Side-chain requirements of an antibody interface with a helix-turn-helix regulator

The site on this target, a helix-turn-helix transcriptional regulator from Nitrobacteraceae, posed a mixed chemical problem. Its helices and loops placed alanines and aromatic rings among lysine, arginine and glutamate side chains, so an antibody Fv had to cover nonpolar surface while accommodating the neighbouring charges. All structures and effects described here came from computation, and none was measured in the laboratory.

Target sequence: METLDSPESVRAAFSGPMVKTGRPTARPQRVEAIPGQTGRLKALRAAYGYTEAAAFARFLDIPVQTYNPFENGARLSLPVALQIVRRIPGMTLDYLYFGKPDGLPLDVARRLGLLDPPGKRSS

Starting Fv: VH: EVKLLESGPGLVAPSESLSITCTISGFSLTWDAVSWIRQPPGKGLEWLGVILPDGFTDFNSLFKSRLSITRDNSKSQVFLEMDSLQTDDTAMYYCAKLVIIGDNDYWGQGTSVTVSS VL: EIVMTQSPKFMSTSIGDRVNITCKATQNVDDFVTWYQQKPGQSPQALIFLASRRYTGVPARFTGSGSGTDFTLTINNVKSEDLADYFCLQQYSDPATFGSGTKLEIK

Predicted starting complex, target first:
């Protein structure tokens, strides 16, 4: 998974319709408006124990019908992104929009599987 | 250091209720889910239910009518209650911080519950 | 409810062998699969999360693969300490469900 880290990459992520790029003959997934967004949102809710989008939307205090499109390829709106940042201390817009872990607290990054797990746990 | 420890009654008579306390340390119930799992003797693992960071619960449908999960955040405790026990409820009962993504998975050592007259 | 069909139920193997244990989900679970090892008399210990990522301290001879509905735990160069029950768990959708387990015996 690659992150977007330039203005040109950001503009391409926001501006384009579905782009087909030499995928295998299996059914193509819907092209996301923001590359990697749905995976990051699913990872984020899973990191806090939420297997269901509706339960996570309840945690975020957002109607599930407002939240669900963002897990299904719609461009994450700034109001919802800011609510996520408000509800999850240390979460950043750079992570949500671009997948960049810079600025995430170490405990948040570890929870998201972006670092190696802590050491000993056999006791 | 993350730890979970179950404390239960050991022996329960048929038709009675079970109460097990999970005492946690090293993490906060307001940010991590705690799950309950049991293992009948010589058999596999059965997921019973979960209490989520916002305090909501979800249960295995087979047990939902008999289960309650609650917590006391100030005491770092999660409680499992199960009603109407029968002999096939005999099992080792675990509480666990199950991790889908990221951090380490942690289990208590389990507490044995025997349902017998 | 998503059923995790795990096979084989029993496996007897020799030290140094390669072992494959499979789980098949009745519907897509992405890669939200955890593999557990349970040694006799112990609580389960996680080996692999997200289908393929090893927890720190887990020997490299344990590898996980798969996504969607088909998942495999591979144990390369089996050692005597690998005698255990092995379980998969899906946490894609509640209720979370375990595979039925695989008992690995060492000849």
């Amino acid at each position: 998974m690659e992150t977007l880290d330039s203005p040109e990459s950001v503009r391409a992520a926001f501006s384009g319709p579905m782009v087909k790029t030499g995928r295998p003959t299996a059914r193509p997934q819907r092209v996301e408006a923001i590359p990697g967004q749905t995976g990051r949102l699913k990872a984020l809710r899973a990191a806090y124990g939420y297997t269901e989008a509706a339960a996570f939307a309840r945690f975020l205090d957002i109607p599930v019908q407002t939240y669900n499109p963002f897990e299904n390829g719609a461009r994450l709106s700034l109001p919802v992104a800011l609510q996520i940042v408000r509800r999850i201390p240390g979460m950043t817009l750079d992570y949500l929009y671009f997948g960049k872990p810079d600025g995430l607290p170490l405990d948040v990054a570890r929870r998201l599987g972006l670092l190696d797990p802590p050491g000993k746990r056999s006791s | 250091e993350v730890k979970l420890l179950e404390s239960g009654p050991g022996l329960v008579a048929p038709s009675e209720s079970l109460s097990i306390t999970c005492t946690i340390s090293g993490f906060s119930l307001t940010w991590d889910a705690v799950s309950w799992i049991r293992q009948p003797p010589g058999k596999g693992l059965e997921w019973l239910g979960v209490i989520l960071p916002d305090g909501f619960t979800d249960f295995n449908s087979l047990f939902k009518s008999r289960l309650s999960i609650t917590r006391d955040n100030s005491k770092s405790q999660v409680f499992l209650e199960m009603d109407s026990l029968q002999t096939d409820d005999t099992a080792m009962y675990y509480c666990a911080k199950l991790v889908i993504i990221g951090d380490n998975d942690y289990w208590g050592q389990g507490t044995s519950v025997t349902v017998s007259s | 409810e998503i059923v995790m069909t795990q096979s084989p139920k029993f496996m007897s193997t020799s030290i140094g062998d390669r072992v494959n244990i499979t789980c098949k989900a009745t519907q897509n679970v992405d890669d939200f699969v955890t593999w557990y090892q349970q040694k006799p008399g112990q609580s389960p210990q996680a080996l692999i999360f997200l289908a393929s990522r090893r927890y720190t301290g887990v020997p490299a001879r344990f590898t996980g693969s798969g996504s969607g509905t088909d998942f495999t735990l591979t144990i390369n160069n089996v050692k005597s300490e690998d005698l255990a029950d092995y379980f998969c768990l899906q946490q894609y959708s509640d209720p979370a469900t375990f595979g039925s387990g695989t008992k690995l015996e060492i000849k």

Residues were numbered sequentially along each chain, without an antibody numbering scheme. Each design was made from, and compared with, the best sequence up to that point, termed the parent sequence.

1. Heavy-chain Phe56Ile was predicted to bind more weakly, and the parent sequence was kept. Both side chains packed against target Arg58 from CDR-H2. A flat ring probably covered the arginine better than a branched aliphatic group did.

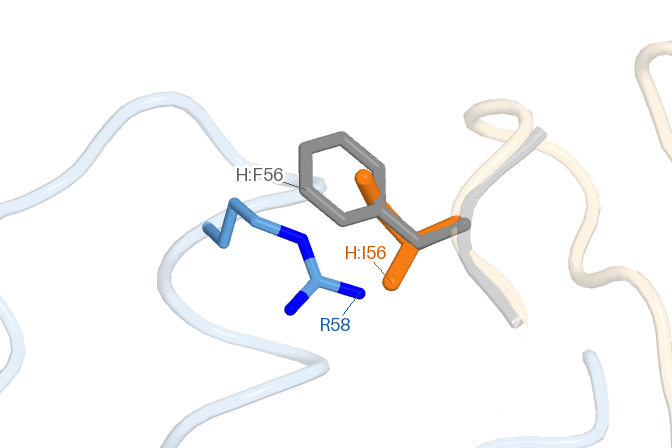
Heavy-chain Phe56Ile beside target Arg58, with the old side chain gray, the new one orange and the target blue. Dashes in these pictures mark polar contacts in a single prediction; some don't hold up in repeat predictions, and the text doesn't count them.

2. Heavy-chain Pro53Val made the modelled interaction much weaker and was discarded. The CDR-H2 proline had rested against target Tyr50, whereas the mutant could not be placed reliably. Valine is also nonpolar, which suggested that proline's compact ring or its restraint of the backbone mattered.

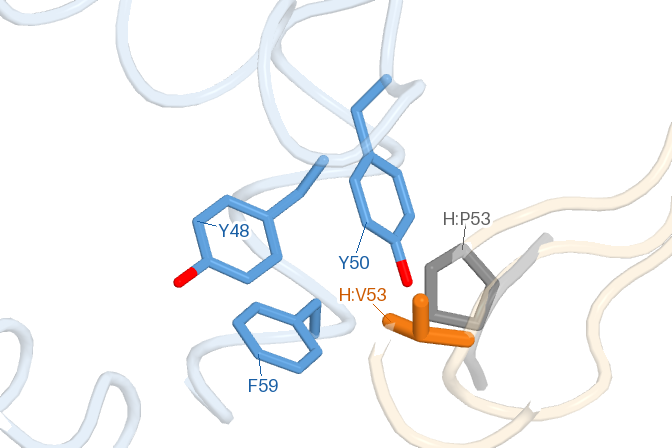
Heavy-chain Pro53Val with target Tyr48, Tyr50 and Phe59.

3. Heavy-chain Trp31Phe and Gly102Ala, combined with light-chain Asp30Asn, were expected to hurt greatly and were not retained. In the parent sequence, heavy-chain Trp31 lay against target Tyr48, Phe59 and Pro89, with a backbone hydrogen bond to target Arg111. Heavy-chain Gly102 grazed the target around Arg110 to Gly113, and light-chain Asp30 formed a salt bridge with target Lys42. The mutant's binding mode was uncertain, and no single mutation could be blamed.

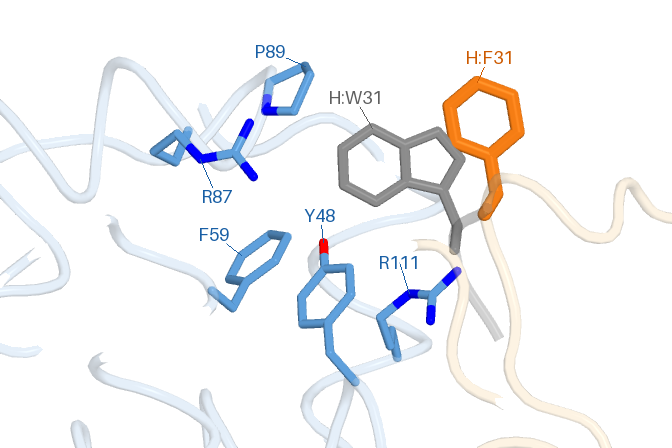
Heavy-chain Trp31Phe, laid onto the parent pose, with target Tyr48, Phe59, Arg87, Pro89 and Arg111.

4. Heavy-chain Asn104Gly left predicted binding about the same, so the parent sequence stood. This CDR-H3 position lost its hydrogen bond to the backbone of target Pro118. The pose also shifted, and light-chain Tyr55 and Thr56 released target Pro117. These contacts near the target's C-terminus apparently contributed little.

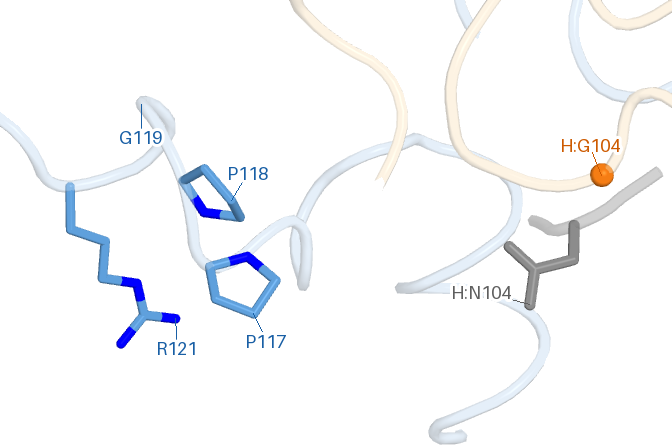
Heavy-chain Asn104Gly with target Pro117, Pro118, Gly119 and Arg121.

5. With light-chain Asp30Phe, predicted binding became far weaker, and the design was dropped. The CDR-L1 aspartate had paired with target Lys42, but no dependable complex was obtained with phenylalanine. Either the missing charge or the bulky ring at a polar position could have been responsible.

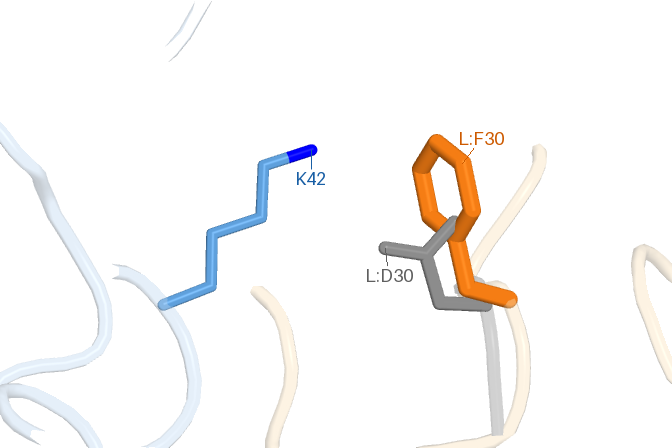
Light-chain Asp30Phe, laid onto the parent pose, with target Lys42.

6. Light-chain Arg53Asn was expected to hurt severely and was rejected. The arginine had reached from CDR-L2 to hydrogen-bond with the backbone of target Gly113, while the mutant's position remained unresolved. Asparagine can donate hydrogen bonds too, but may have been too short for this one.

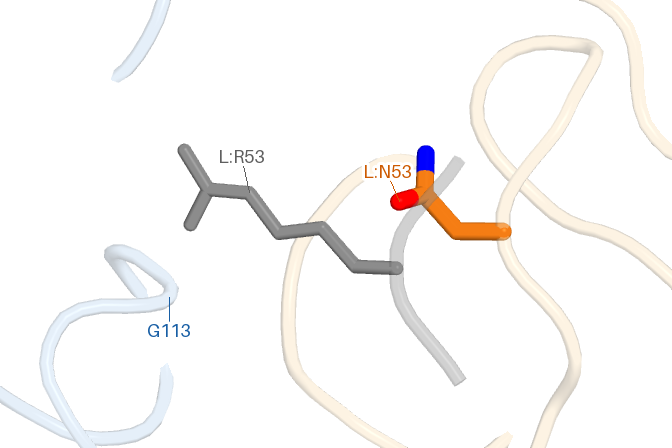
Light-chain Arg53Asn with target Gly113.

7. Heavy-chain Ile100Tyr was predicted to bind much more weakly and was set aside. From CDR-H3, the isoleucine had packed on target Ala46, and its replacement left the docking uncertain. An alanine lets a partner approach a helix closely, plausibly leaving too little room for a phenolic ring.

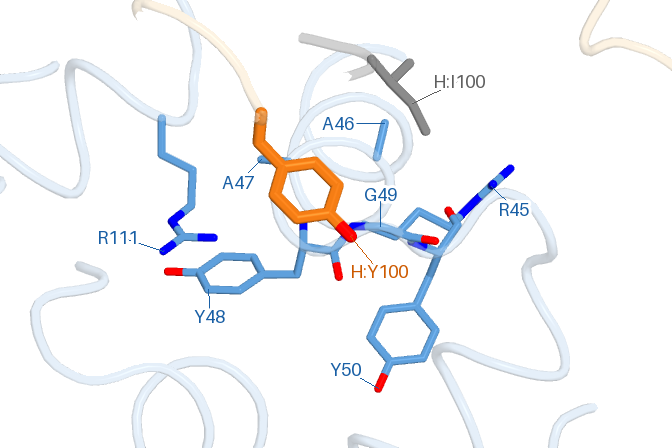
Heavy-chain Ile100Tyr, laid onto the parent pose, with target Arg45 through Tyr50 and Arg111.

8. Heavy-chain Trp31Ser sharply weakened the modelled interaction, leaving the parent sequence in place. No trustworthy arrangement replaced the one in which the CDR-H1 indole covered target Tyr48, Phe59 and Pro89. This isolated mutation suggested that the hydrophobic patch needed a broad nonpolar surface, which serine lacks.

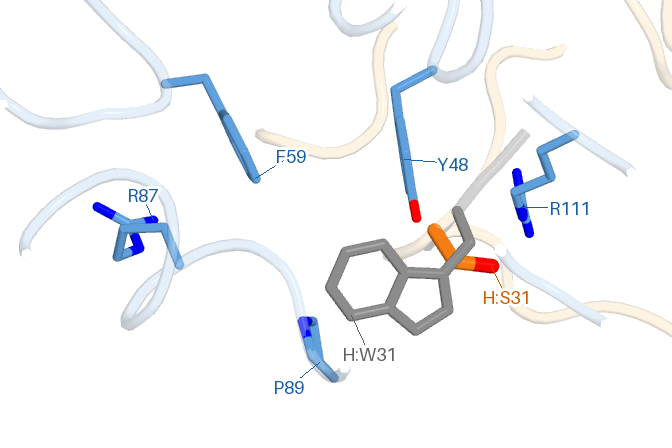
Heavy-chain Trp31Ser with target Tyr48, Phe59, Arg87, Pro89 and Arg111.

9. Light-chain Gln91Tyr was expected to hurt considerably and was not kept. The CDR-L3 glutamine had only brushed target Thr51, yet the mutant could not be docked with confidence. So marginal a contact did not explain the loss, although the ring may have disturbed the antibody's own packing.

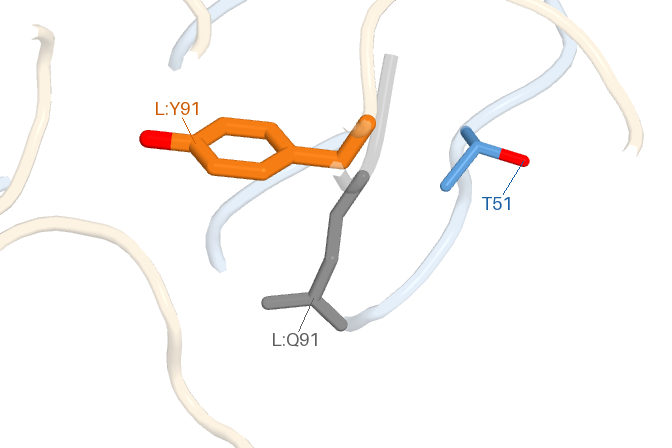
Light-chain Gln91Tyr, laid onto the parent pose, with target Thr51.

10. Light-chain Tyr92Trp was predicted to bind far more weakly and was discarded. The tyrosine, also in CDR-L3, had made only glancing contact with target Thr51, and the tryptophan design had no well-defined placement. Again, the contacts offered no clear explanation.

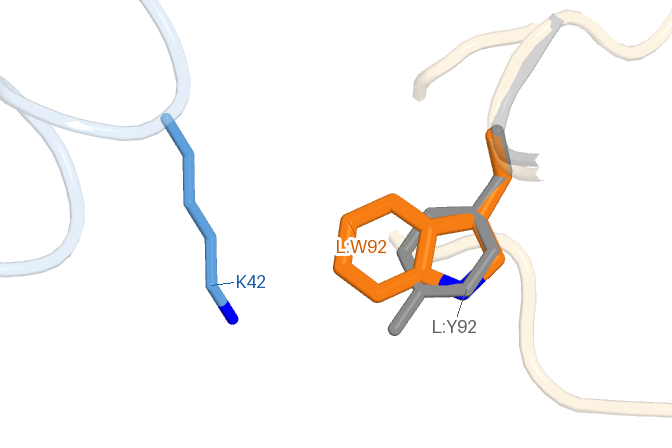
Light-chain Tyr92Trp, laid onto the parent pose, with target Lys42.

11. For heavy-chain Pro53Arg, the modelled interaction became much weaker, and the parent sequence was retained. Proline's packing on target Tyr50 gave way to an uncertain binding mode. Since a long charged residue fared as poorly as valine, the common cause was probably the loss of proline's shape or rigidity.

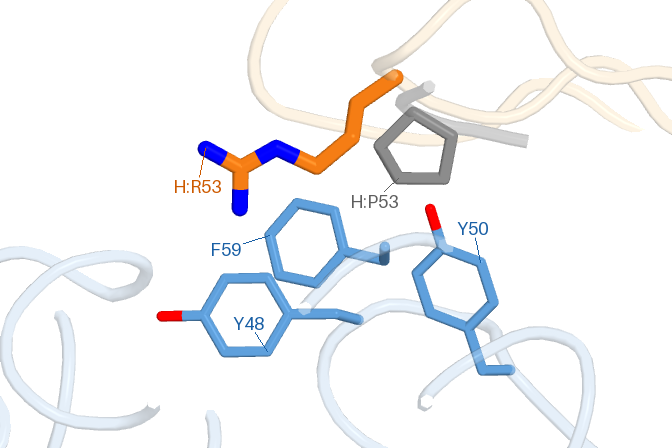
Heavy-chain Pro53Arg, laid onto the parent pose, with target Tyr48, Tyr50 and Phe59.

12. Heavy-chain Gly102Asp, Asp103Gly and Asn104Gln together were expected to hurt greatly and were rejected. Of these CDR-H3 residues, Gly102 had skimmed the target, Asp103 had packed on target Arg110 and Pro118, and Asn104 had bonded to that proline's backbone. The mutant gave no reliable complex. Moving the glycine and the charge may have reshaped the loop, but the effects could not be separated.

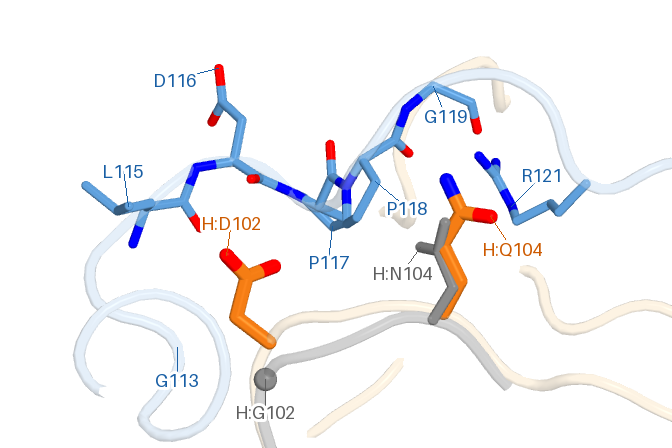
Heavy-chain Gly102Asp and Asn104Gln, laid onto the parent pose, with target Gly113, Leu115 through Gly119 and Arg121.

13. The design combining heavy-chain Asp32Gly, Pro53Ser and Phe56Ser was predicted to bind far more weakly and was abandoned. It removed the side chains that had formed a salt bridge with target Arg111, packed on target Tyr50 and covered target Arg58, respectively. Its orientation was left in doubt. The result agreed with the single mutations at heavy-chain positions 53 and 56, but did not isolate the role of heavy-chain Asp32.

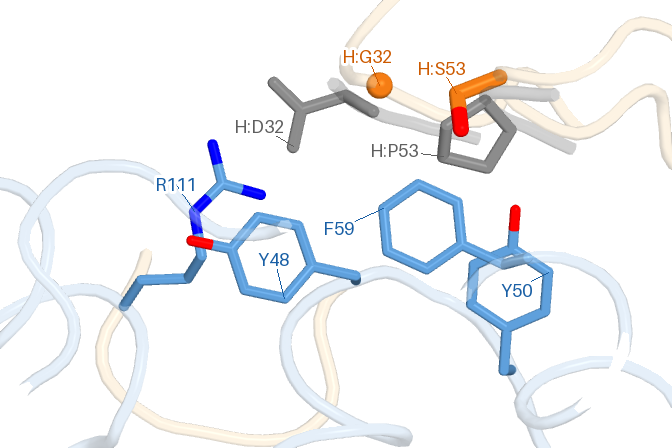
Heavy-chain Pro53Ser and Asp32Gly, laid onto the parent pose, with target Tyr48, Tyr50, Phe59 and Arg111.

14. Heavy-chain Asp103Met greatly weakened the modelled interaction and was not carried forward. The aspartate had lain against target Arg110 and Pro118, whereas the methionine design could not be positioned securely. A short acidic side chain probably suited the neighbouring arginine better than a long neutral one.

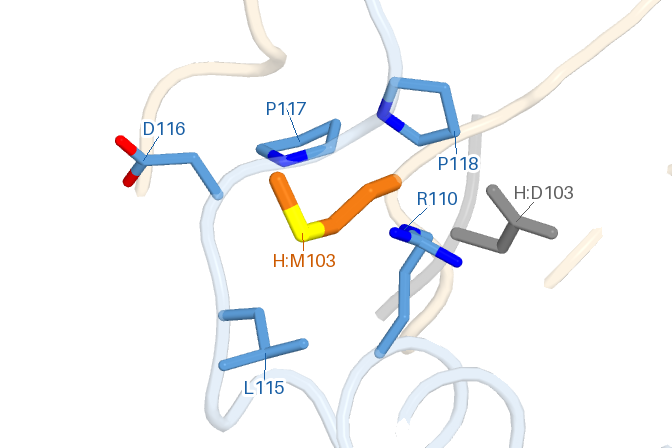
Heavy-chain Asp103Met, laid onto the parent pose, with target Arg110 and Leu115 through Pro118.

15. Light-chain Tyr55Glu, Asp94Ser and Ala96His together were predicted to bind more tightly, and this design became the parent sequence. In CDR-L3, Ser94 kept the backbone hydrogen bond to target Glu52 but gave up the aspartate's hydrogen bond and packing with target Thr51. Light-chain His96 now hydrogen-bonded to that threonine, where alanine had made no lasting contact. As the pose shifted, heavy-chain Ile100 met target Thr51 and light-chain Phe32 met target Ala46, while light-chain positions 55 and 56 lost target Pro117. Removing an acid beside target Glu52 may have eased repulsion, although no mutation could be credited alone.

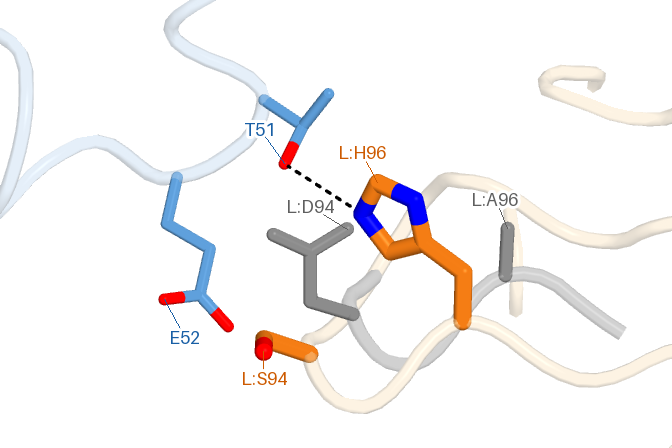
Light-chain Asp94Ser and Ala96His with target Thr51 and Glu52.

16. Heavy-chain Ile101Val was expected to help and was carried forward. Isoleucine had packed on target Ala43, Ala46 and Leu112. Valine kept the alanines and exchanged the leucine for target Ala47. Being one methylene smaller, it perhaps let CDR-H3 settle more closely against this alanine-rich helix face.

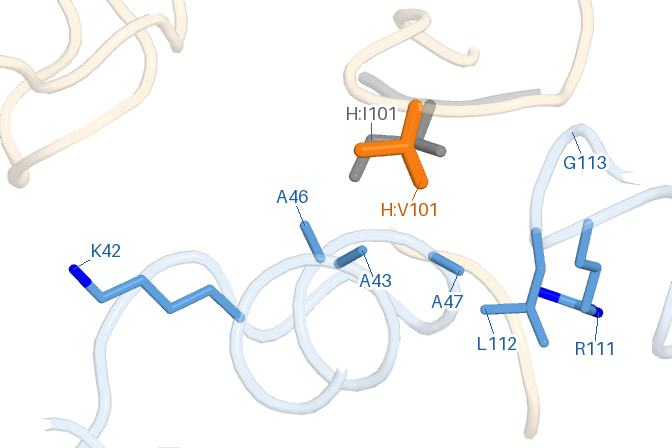
Heavy-chain Ile101Val with target Lys42, Ala43, Ala46, Ala47, Arg111, Leu112 and Gly113.

17. Light-chain Phe32Arg made the modelled interaction stronger and was adopted. Packing on target Lys42 and Ala46 was replaced by a hydrogen bond from this CDR-L1 position to the backbone of Lys42. A long donor reaching the main chain apparently suited the spot better than a ring. Light-chain Asp30 lost its salt bridge to the same lysine, so that pairing was dispensable here and may not explain the outcome of design 5.

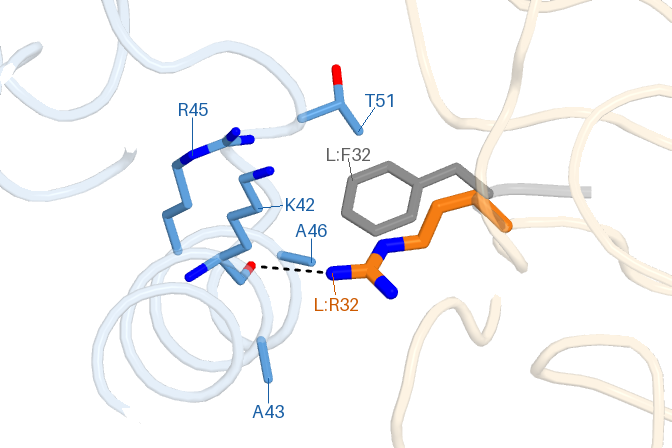
Light-chain Phe32Arg with target Lys42, Ala43, Arg45, Ala46 and Thr51.

Design 17 was the best overall, carrying heavy-chain Ile101Val and light-chain Phe32Arg, Tyr55Glu, Asp94Ser and Ala96His. It was predicted to bind far more tightly than the starting Fv, with a confidently modelled interface.

Final Fv: VH: EVKLLESGPGLVAPSESLSITCTISGFSLTWDAVSWIRQPPGKGLEWLGVILPDGFTDFNSLFKSRLSITRDNSKSQVFLEMDSLQTDDTAMYYCAKLVIVGDNDYWGQGTSVTVSS VL: EIVMTQSPKFMSTSIGDRVNITCKATQNVDDRVTWYQQKPGQSPQALIFLASRRETGVPARFTGSGSGTDFTLTINNVKSEDLADYFCLQQYSSPHTFGSGTKLEIK

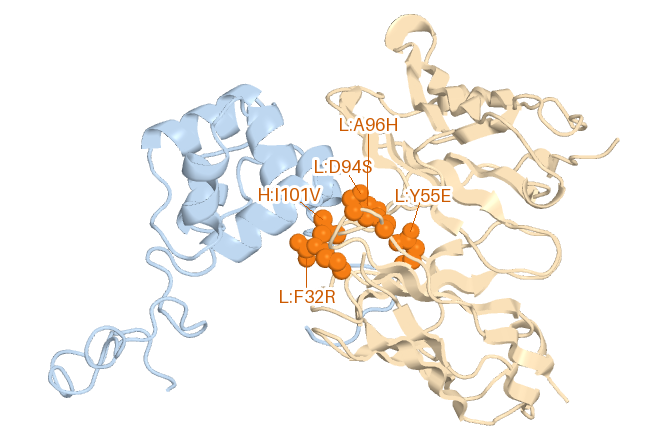
The final complex, with the target pale blue, the Fv pale orange and side chains differing from the start shown as orange spheres.

The predictions favored an interface built on heavy-chain packing. They called for tryptophan at heavy-chain position 31 over target Tyr48, Phe59 and Pro89, proline at 53 against target Tyr50, and an aromatic ring at 56 on target Arg58. The target helix bearing Ala46 and Ala47 was best served by compact aliphatic residues, heavy-chain Ile100 and Val101. In the final model, heavy-chain Asp32, Asp54 and Asp103 paired with target Arg111, Arg58 and Arg110, respectively, though only Asp103 was tested alone.

On the light chain, the predictions favored polar partners: Arg32 and Arg53 for the backbone of target Lys42 and Gly113, and Ser93, Ser94 and His96 as a group for target Thr51 and Glu52. Contacts with target Pro117 and Pro118 appeared expendable. The changes to avoid were shrinking heavy-chain Trp31 or light-chain Arg53, replacing heavy-chain Pro53 or Asp103, and introducing larger aromatic side chains at heavy-chain position 100 or light-chain positions 30, 91 and 92.